# Designing a minibinder for ADP-ribose pyrophosphatase

The target is ADP-ribose pyrophosphatase from the Terrabacteria group.

Target sequence: MVTLGAFAIIFTGQGEVLLSHRVDMDAWNLPGGGVEKGELPNAAVVREVKEETDLDVAVERLVGVYTHTNKDELIFTFLCRIVDGRLQLSNEADRHAYFAPEQIPVNTIPTQVEQVRDALLPGVQPIFRRITAPSIREILGVEKGRGVGTRNSAEKEGR

Starting binder sequence: MSKYLRAEARGLILTYDREKKTLRISNKDGDYIDIKWPAKDETPEEIFINHFGVDESEIEYLD

The two are predicted to dock like this:
Amino acid sequence: MVTLGAFAIIFTGQGEVLLSHRVDMDAWNLPGGGVEKGELPNAAVVREVKEETDLDVAVERLVGVYTHTNKDELIFTFLCRIVDGRLQLSNEADRHAYFAPEQIPVNTIPTQVEQVRDALLPGVQPIFRRITAPSIREILGVEKGRGVGTRNSAEKEGR
Amino acid sequence: MSKYLRAEARGLILTYDREKKTLRISNKDGDYIDIKWPAKDETPEEIFINHFGVDESEIEYLD
């Protein structure tokens, strides 16, 4: 079964992107999540942003559609604009922050760093990518062998 | 029965290959991704309508 995910890219007027720090691991990601049954991806992203941040957003455009090699998953990433609400913590995020694209933390979901860069490209057509970047668990393991997931040994060559 | 379904929705071009059970999602520049979607619990039409917001009347059937 193919599952759908929807994520939001939200910039400040100064070009900084909103990221949320996850409660379940030491990682930053874009606001978003799974598309529910009977829900379109553009509706899902609005709902997920509201749940995670308490912001009300409008979808500006589809940035891209992303799939992973060997996964039955489609990720829809949208450029969104804040229309109301105040940024608040949730059960899923213990911190929110804005980052300049060149200052995004190293412990950010790598495919989503690519998606932010895609949003900054000129043009109006959605971008299509098959994701081959290492998972966040691989990145975290390479750095410190931290918590959730498995530690990677110091002998790792896949960097 | 047609070999392909095609529709456009929300800036995407959708093409479903009934033989390969594969959905192609593309743009007007010819960039695309393919994903295997067997349509076991949904018809190809339902995939277009329910997940991409396609208007059923806009679905094209191609050989």

Nothing here has been measured: all structures and effects on binding are a model's predictions.

## 1. What does L12I + Y32D do in binder strands 2 and 4?

Predicted affinity is lower than for the reference, the best design so far, which here is the starting binder. Leu12 rests against the target's Leu62 and Phe128, whereas Ile12 trades Leu62 for Pro126. Binder position 32 only grazes Phe128 either way. Branching nearer the backbone may fit poorly at position 12, but neither substitution is tested alone.

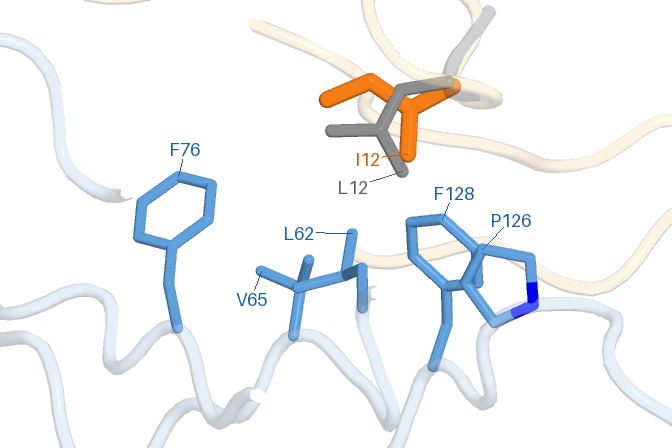
L12I near the target's Leu62, Pro126 and Phe128, with the old side chain gray, the new one orange and target residues blue. Only one of the repeated predictions is pictured each time, with dashes for its possible hydrogen bonds; the description keeps to bonds found in a majority of the models.

## 2. How does I35V fare in strand 4?

The modelled interaction gets much weaker. The binder's Ile35 reaches the target's Val2, Asp72 and Leu74, but valine, one carbon shorter, keeps only Val2. The neighbouring Asp34 also loses its backbone hydrogen bond to the target's Arg130. Reach seems to matter here.

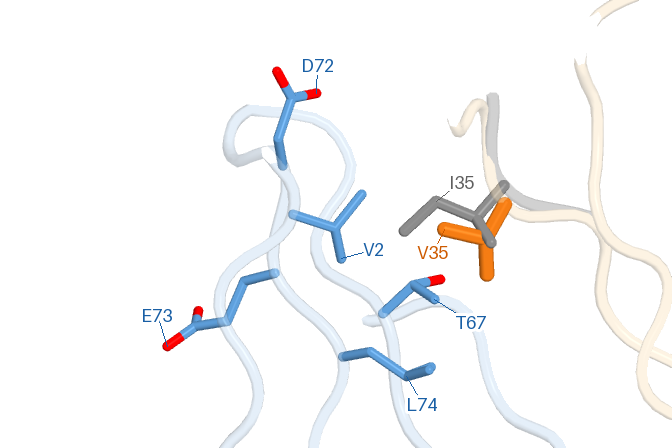
I35V beside the target's Val2, Asp72 and Leu74.

## 3. What follows from R10Q + I35E, in a loop and strand 4?

The predicted effect is negative. Gln10 brushes more of the target than Arg10 does, but only lightly. Glu35 keeps the target's Leu74, loses Val2 and brings a negative charge close to Asp72. Repulsion is a plausible cost, though the substitutions cannot be separated.

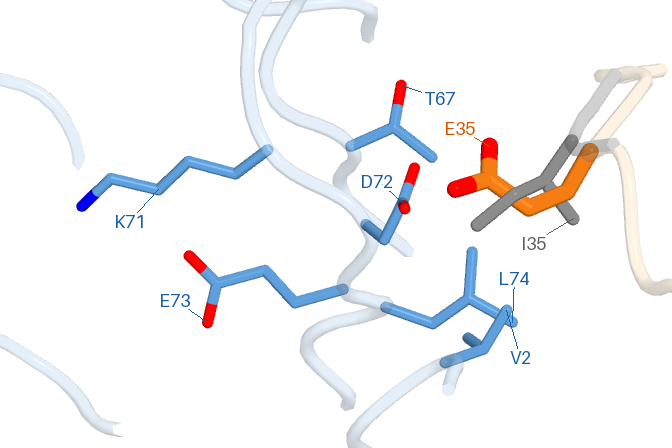
I35E among the target's Val2, Asp72 and Leu74.

## 4. What happens with D31Y in strand 4?

Predicted affinity is far lower. The binder's Asp31 lies against the target's Phe128, and with tyrosine there the binder can no longer be placed reliably. An aromatic neighbour evidently does not guarantee that a new ring will fit.

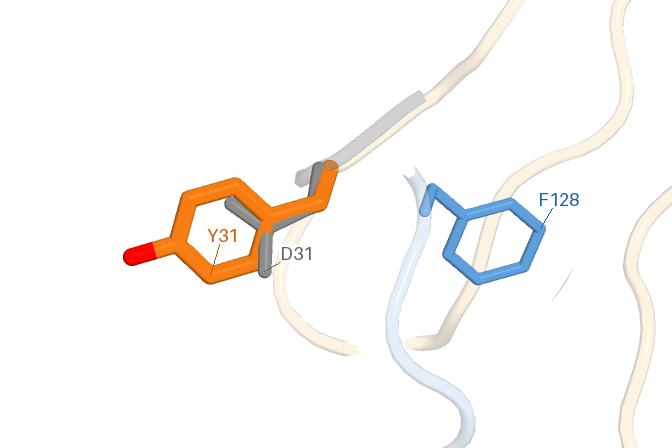
D31Y with the target's Phe128.

## 5. What comes of D31L + F52L, in strand 4 and the helix?

The modelled interaction weakens sharply, and the binder sits differently. Leu31 gives up aspartate's contact with the target's Phe128 and only skims Leu40. Leu52 meets the target's Leu74 instead of Phe76, which the phenylalanine touches. Either change could drive the shift.

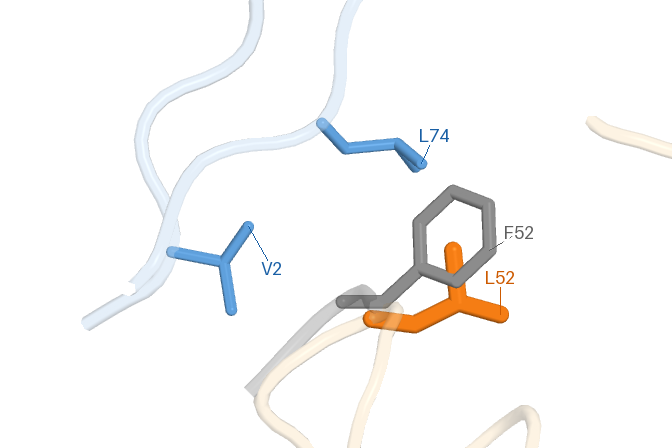
F52L near the target's Val2 and Leu74, with the old binder laid onto the new pose.

## 6. What does D34E do in strand 4?

The predicted effect is positive, and this design becomes the reference. Asp34 makes a backbone hydrogen bond to the target's Arg130, while Glu34 has no lasting target contact, so these contacts do not explain the gain. Glutamate generally suits a strand better than aspartate, which may help the binder hold its shape.

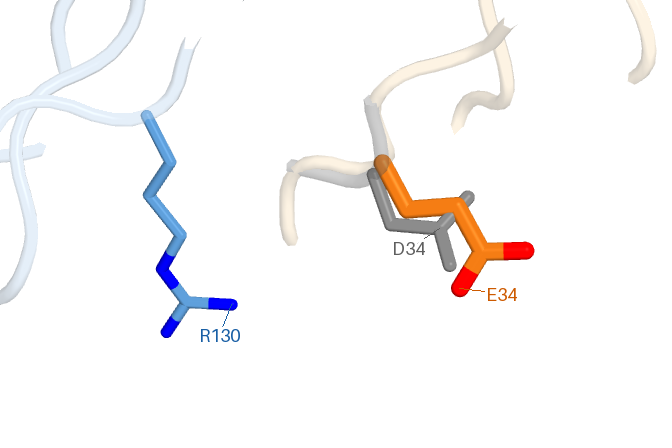
D34E beside the target's Arg130.

## 7. How does R10K + W37Y fare in the binder's loops?

Predicted affinity is much lower, and no dependable binding position emerges. In the reference, Arg10 lightly brushes the target's Leu40 and Asn42, and Trp37 leans on Val2. Tyrosine's smaller ring may cover Val2 less well, but the lysine could also be responsible.

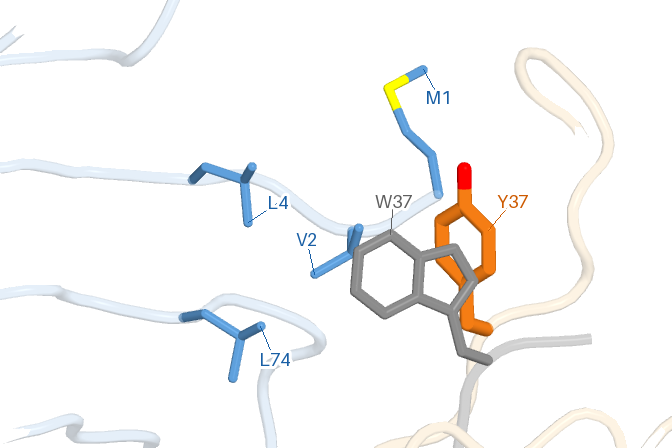
W37Y near the target's Met1, Val2, Leu4 and Leu74.

## 8. What follows from L12F + I35K, in strands 2 and 4?

The predicted effect is strongly negative. Phe12 keeps the target's Leu62 and Phe128 and adds Phe76, but loses Val65 and Pro126, which Leu12 touches in this reference. Lys35 stays against the target's Asp72 and hydrogen-bonds to Thr67 and the backbone of His68 and Lys71, while leaving Val2 and Leu74. The new bonds apparently do not offset the pair's lost nonpolar contacts.

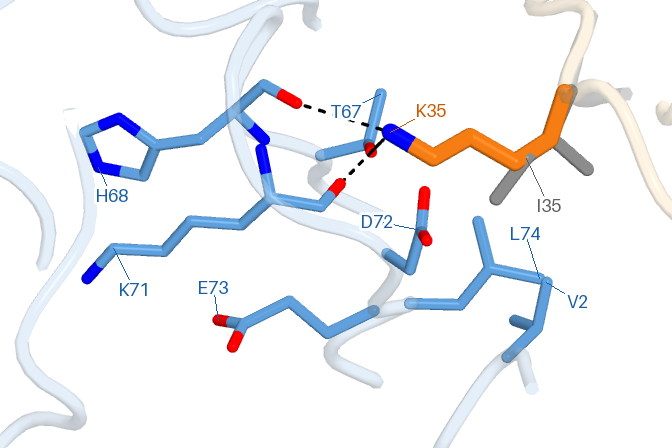
I35K among the target's Thr67, His68, Lys71 and Asp72.

## 9. What happens with D31E + I35G in strand 4?

The modelled interaction gets far weaker, with the binder in another orientation. Glu31 leaves the target's Phe128 and merely grazes Leu40. Gly35 has no side chain to replace isoleucine's contacts and only skims the target's Gln125 and Pro126. Glycine may also loosen the strand, though its share of the loss is unknown.

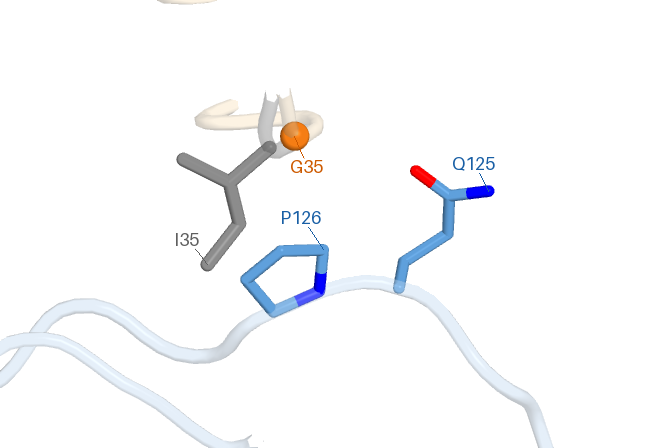
I35G near the target's Gln125 and Pro126, with the old binder laid onto the new pose.

## 10. What does I35V do now that Glu34 is its neighbour?

Again, predicted affinity is far lower. This time Val35 keeps the target's Leu74 and loses Val2 and Asp72, while the binder's Leu12 loses Pro126. In both backgrounds, valine appears too short to span what isoleucine does.

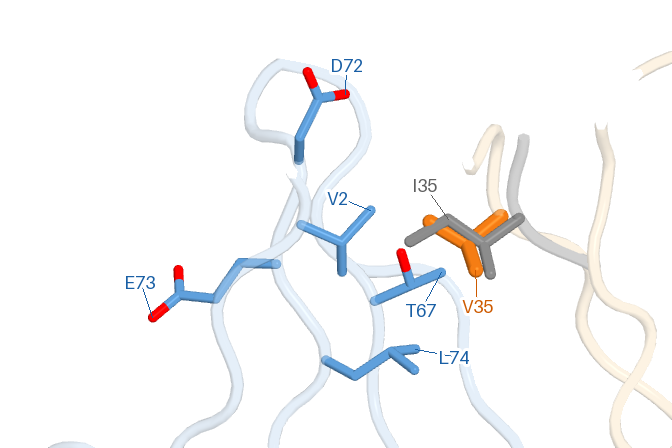
I35V with the target's Val2, Asp72 and Leu74.

## 11. How does I47V fare in the helix?

The predicted effect is large and negative, leaving the binder's placement uncertain. Ile47 has no consistent contact with the target, so the interface offers no direct explanation. It may support the binder's own fold.

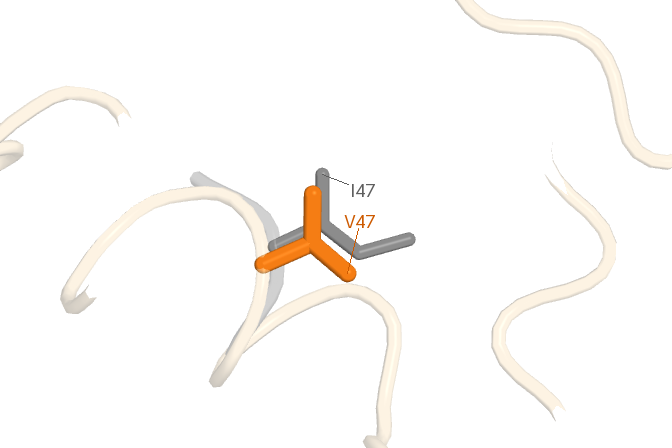
I47V, with no target residue close enough to be drawn.

## 12. What comes of Y32K + I33V in strand 4?

The modelled interaction gets stronger, and both substitutions join D34E in the new reference. Lys32, like the tyrosine, only grazes the target's Phe128. Val33 keeps isoleucine's contacts with Phe128 and Arg129 but exchanges Val65 for Thr67.

Nearby, the binder's Ile35 trades the target's Leu74 for Thr67, Phe52 gains Leu74, Leu12 loses Pro126 and Ile25 loses Phe128. The smaller valine may let the surfaces settle together better, but neither substitution can take the credit alone.

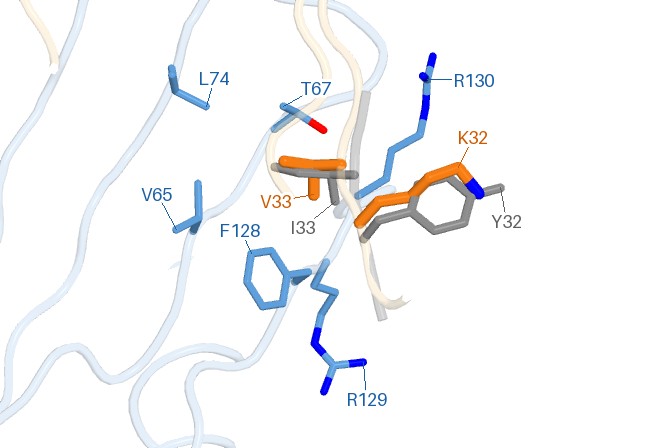
I33V and Y32K near the target's Val65, Thr67, Phe128 and Arg129.

## 13. What does L12K + I25Y do in strands 2 and 3?

Predicted affinity is far lower, with no reliable arrangement of the complex. In the reference, Leu12 nestles against the target's Leu62, Val65 and Phe128, and Ile25 meets Leu74. A charge and a bulky, polar-tipped ring could each disturb this hydrophobic patch.

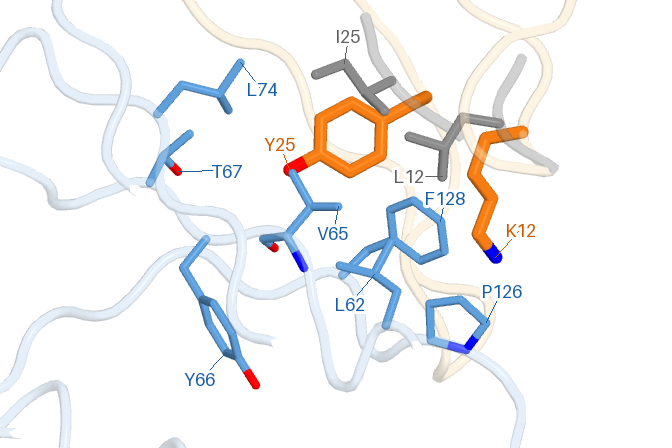
I25Y and L12K near the target's Leu62, Val65, Leu74 and Phe128, with the variant laid onto the earlier design's pose.

## 14. What follows from L12A + S26D, in strands 2 and 3?

The predicted effect is heavily negative, and the model cannot settle where the binder sits. Alanine removes most of the side chain that covers the target's Leu62, Val65 and Phe128. Asp26 adds a charge where serine just brushes Phe128. Either might be costly.

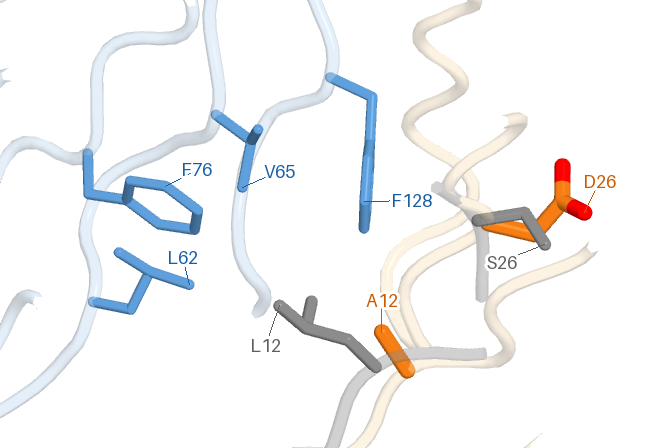
L12A and S26D near the target's Leu62, Val65 and Phe128, with the variant laid onto the earlier design's pose.

## 15. How does F52M fare in the helix?

The modelled interaction becomes much weaker. Phe52 touches the target's Leu74 and Phe76, while Met52 keeps only Phe76, although the binder's Arg10 gains contact with the target's Leu40. A flexible chain probably fills this space less well than a broad, rigid ring.

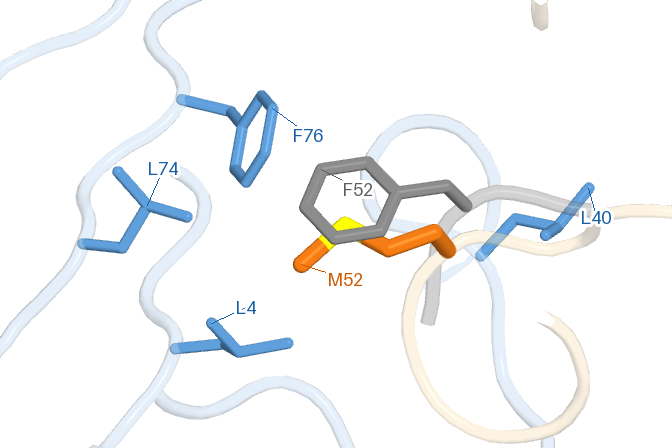
F52M beside the target's Leu40, Leu74 and Phe76.

## 16. What happens with F52Y in the helix?

Predicted affinity is much lower, and the binder has no dependable placement. Tyrosine keeps the ring but adds a hydroxyl, which may be crowded or lack a hydrogen-bond partner near the target's Leu74 and Phe76.

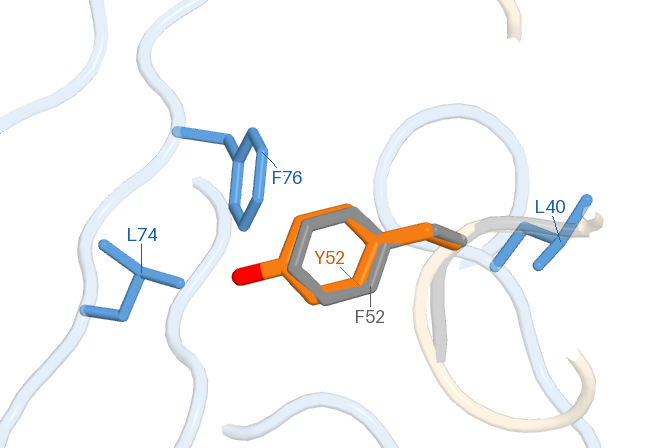
F52Y near the target's Leu40, Leu74 and Phe76, with the variant laid onto the earlier design's pose.

## The best design and what the target wants

The best design is the reference from trial 12, carrying Y32K + I33V + D34E. Its predicted affinity is far higher than the starting binder's, and its interface is modelled with confidence.

Final binder sequence: MSKYLRAEARGLILTYDREKKTLRISNKDGDKVEIKWPAKDETPEEIFINHFGVDESEIEYLD

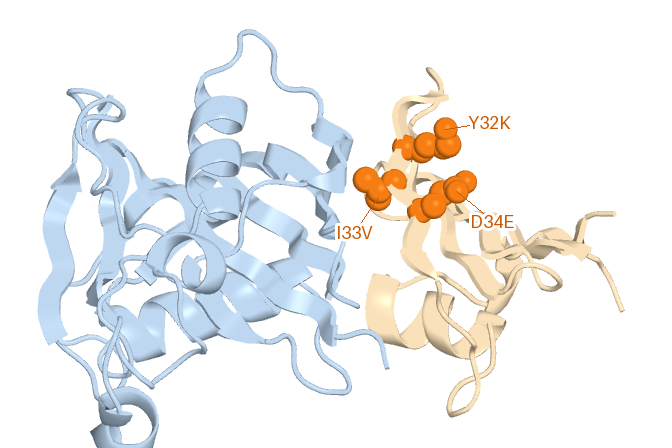
The whole final complex, with the target pale blue, the binder pale orange and side chains that differ from the start as orange spheres.

The predictions favor a largely hydrophobic binder face laid against the target's strands. Around the target's Phe128, the binder uses Leu12, which also covers Leu62 and Val65, along with Asn27, Asp31 and Val33. Every variant that replaces Leu12 or Asp31 does worse, although only D31Y is tested alone. Ile25 meets the target's Leu74, Trp37 covers Val2 and Leu4, and His51 also touches Leu4.

The clearest preferences are at binder positions 35 and 52. Position 35 favors isoleucine's nonpolar reach across the target's Val2, Thr67, Asp72 and Glu73. Position 52 favors phenylalanine's plain aromatic ring against the target's Leu74 and Phe76. Glu34 and the Lys32 and Val33 pair are worth keeping too.

The predictions argue against shortening Ile35 or Ile47, putting tyrosine at position 31, or replacing Phe52 with methionine or tyrosine. Less directly, they discourage charges at positions 12 and 35, even when a charged side chain brings new hydrogen bonds.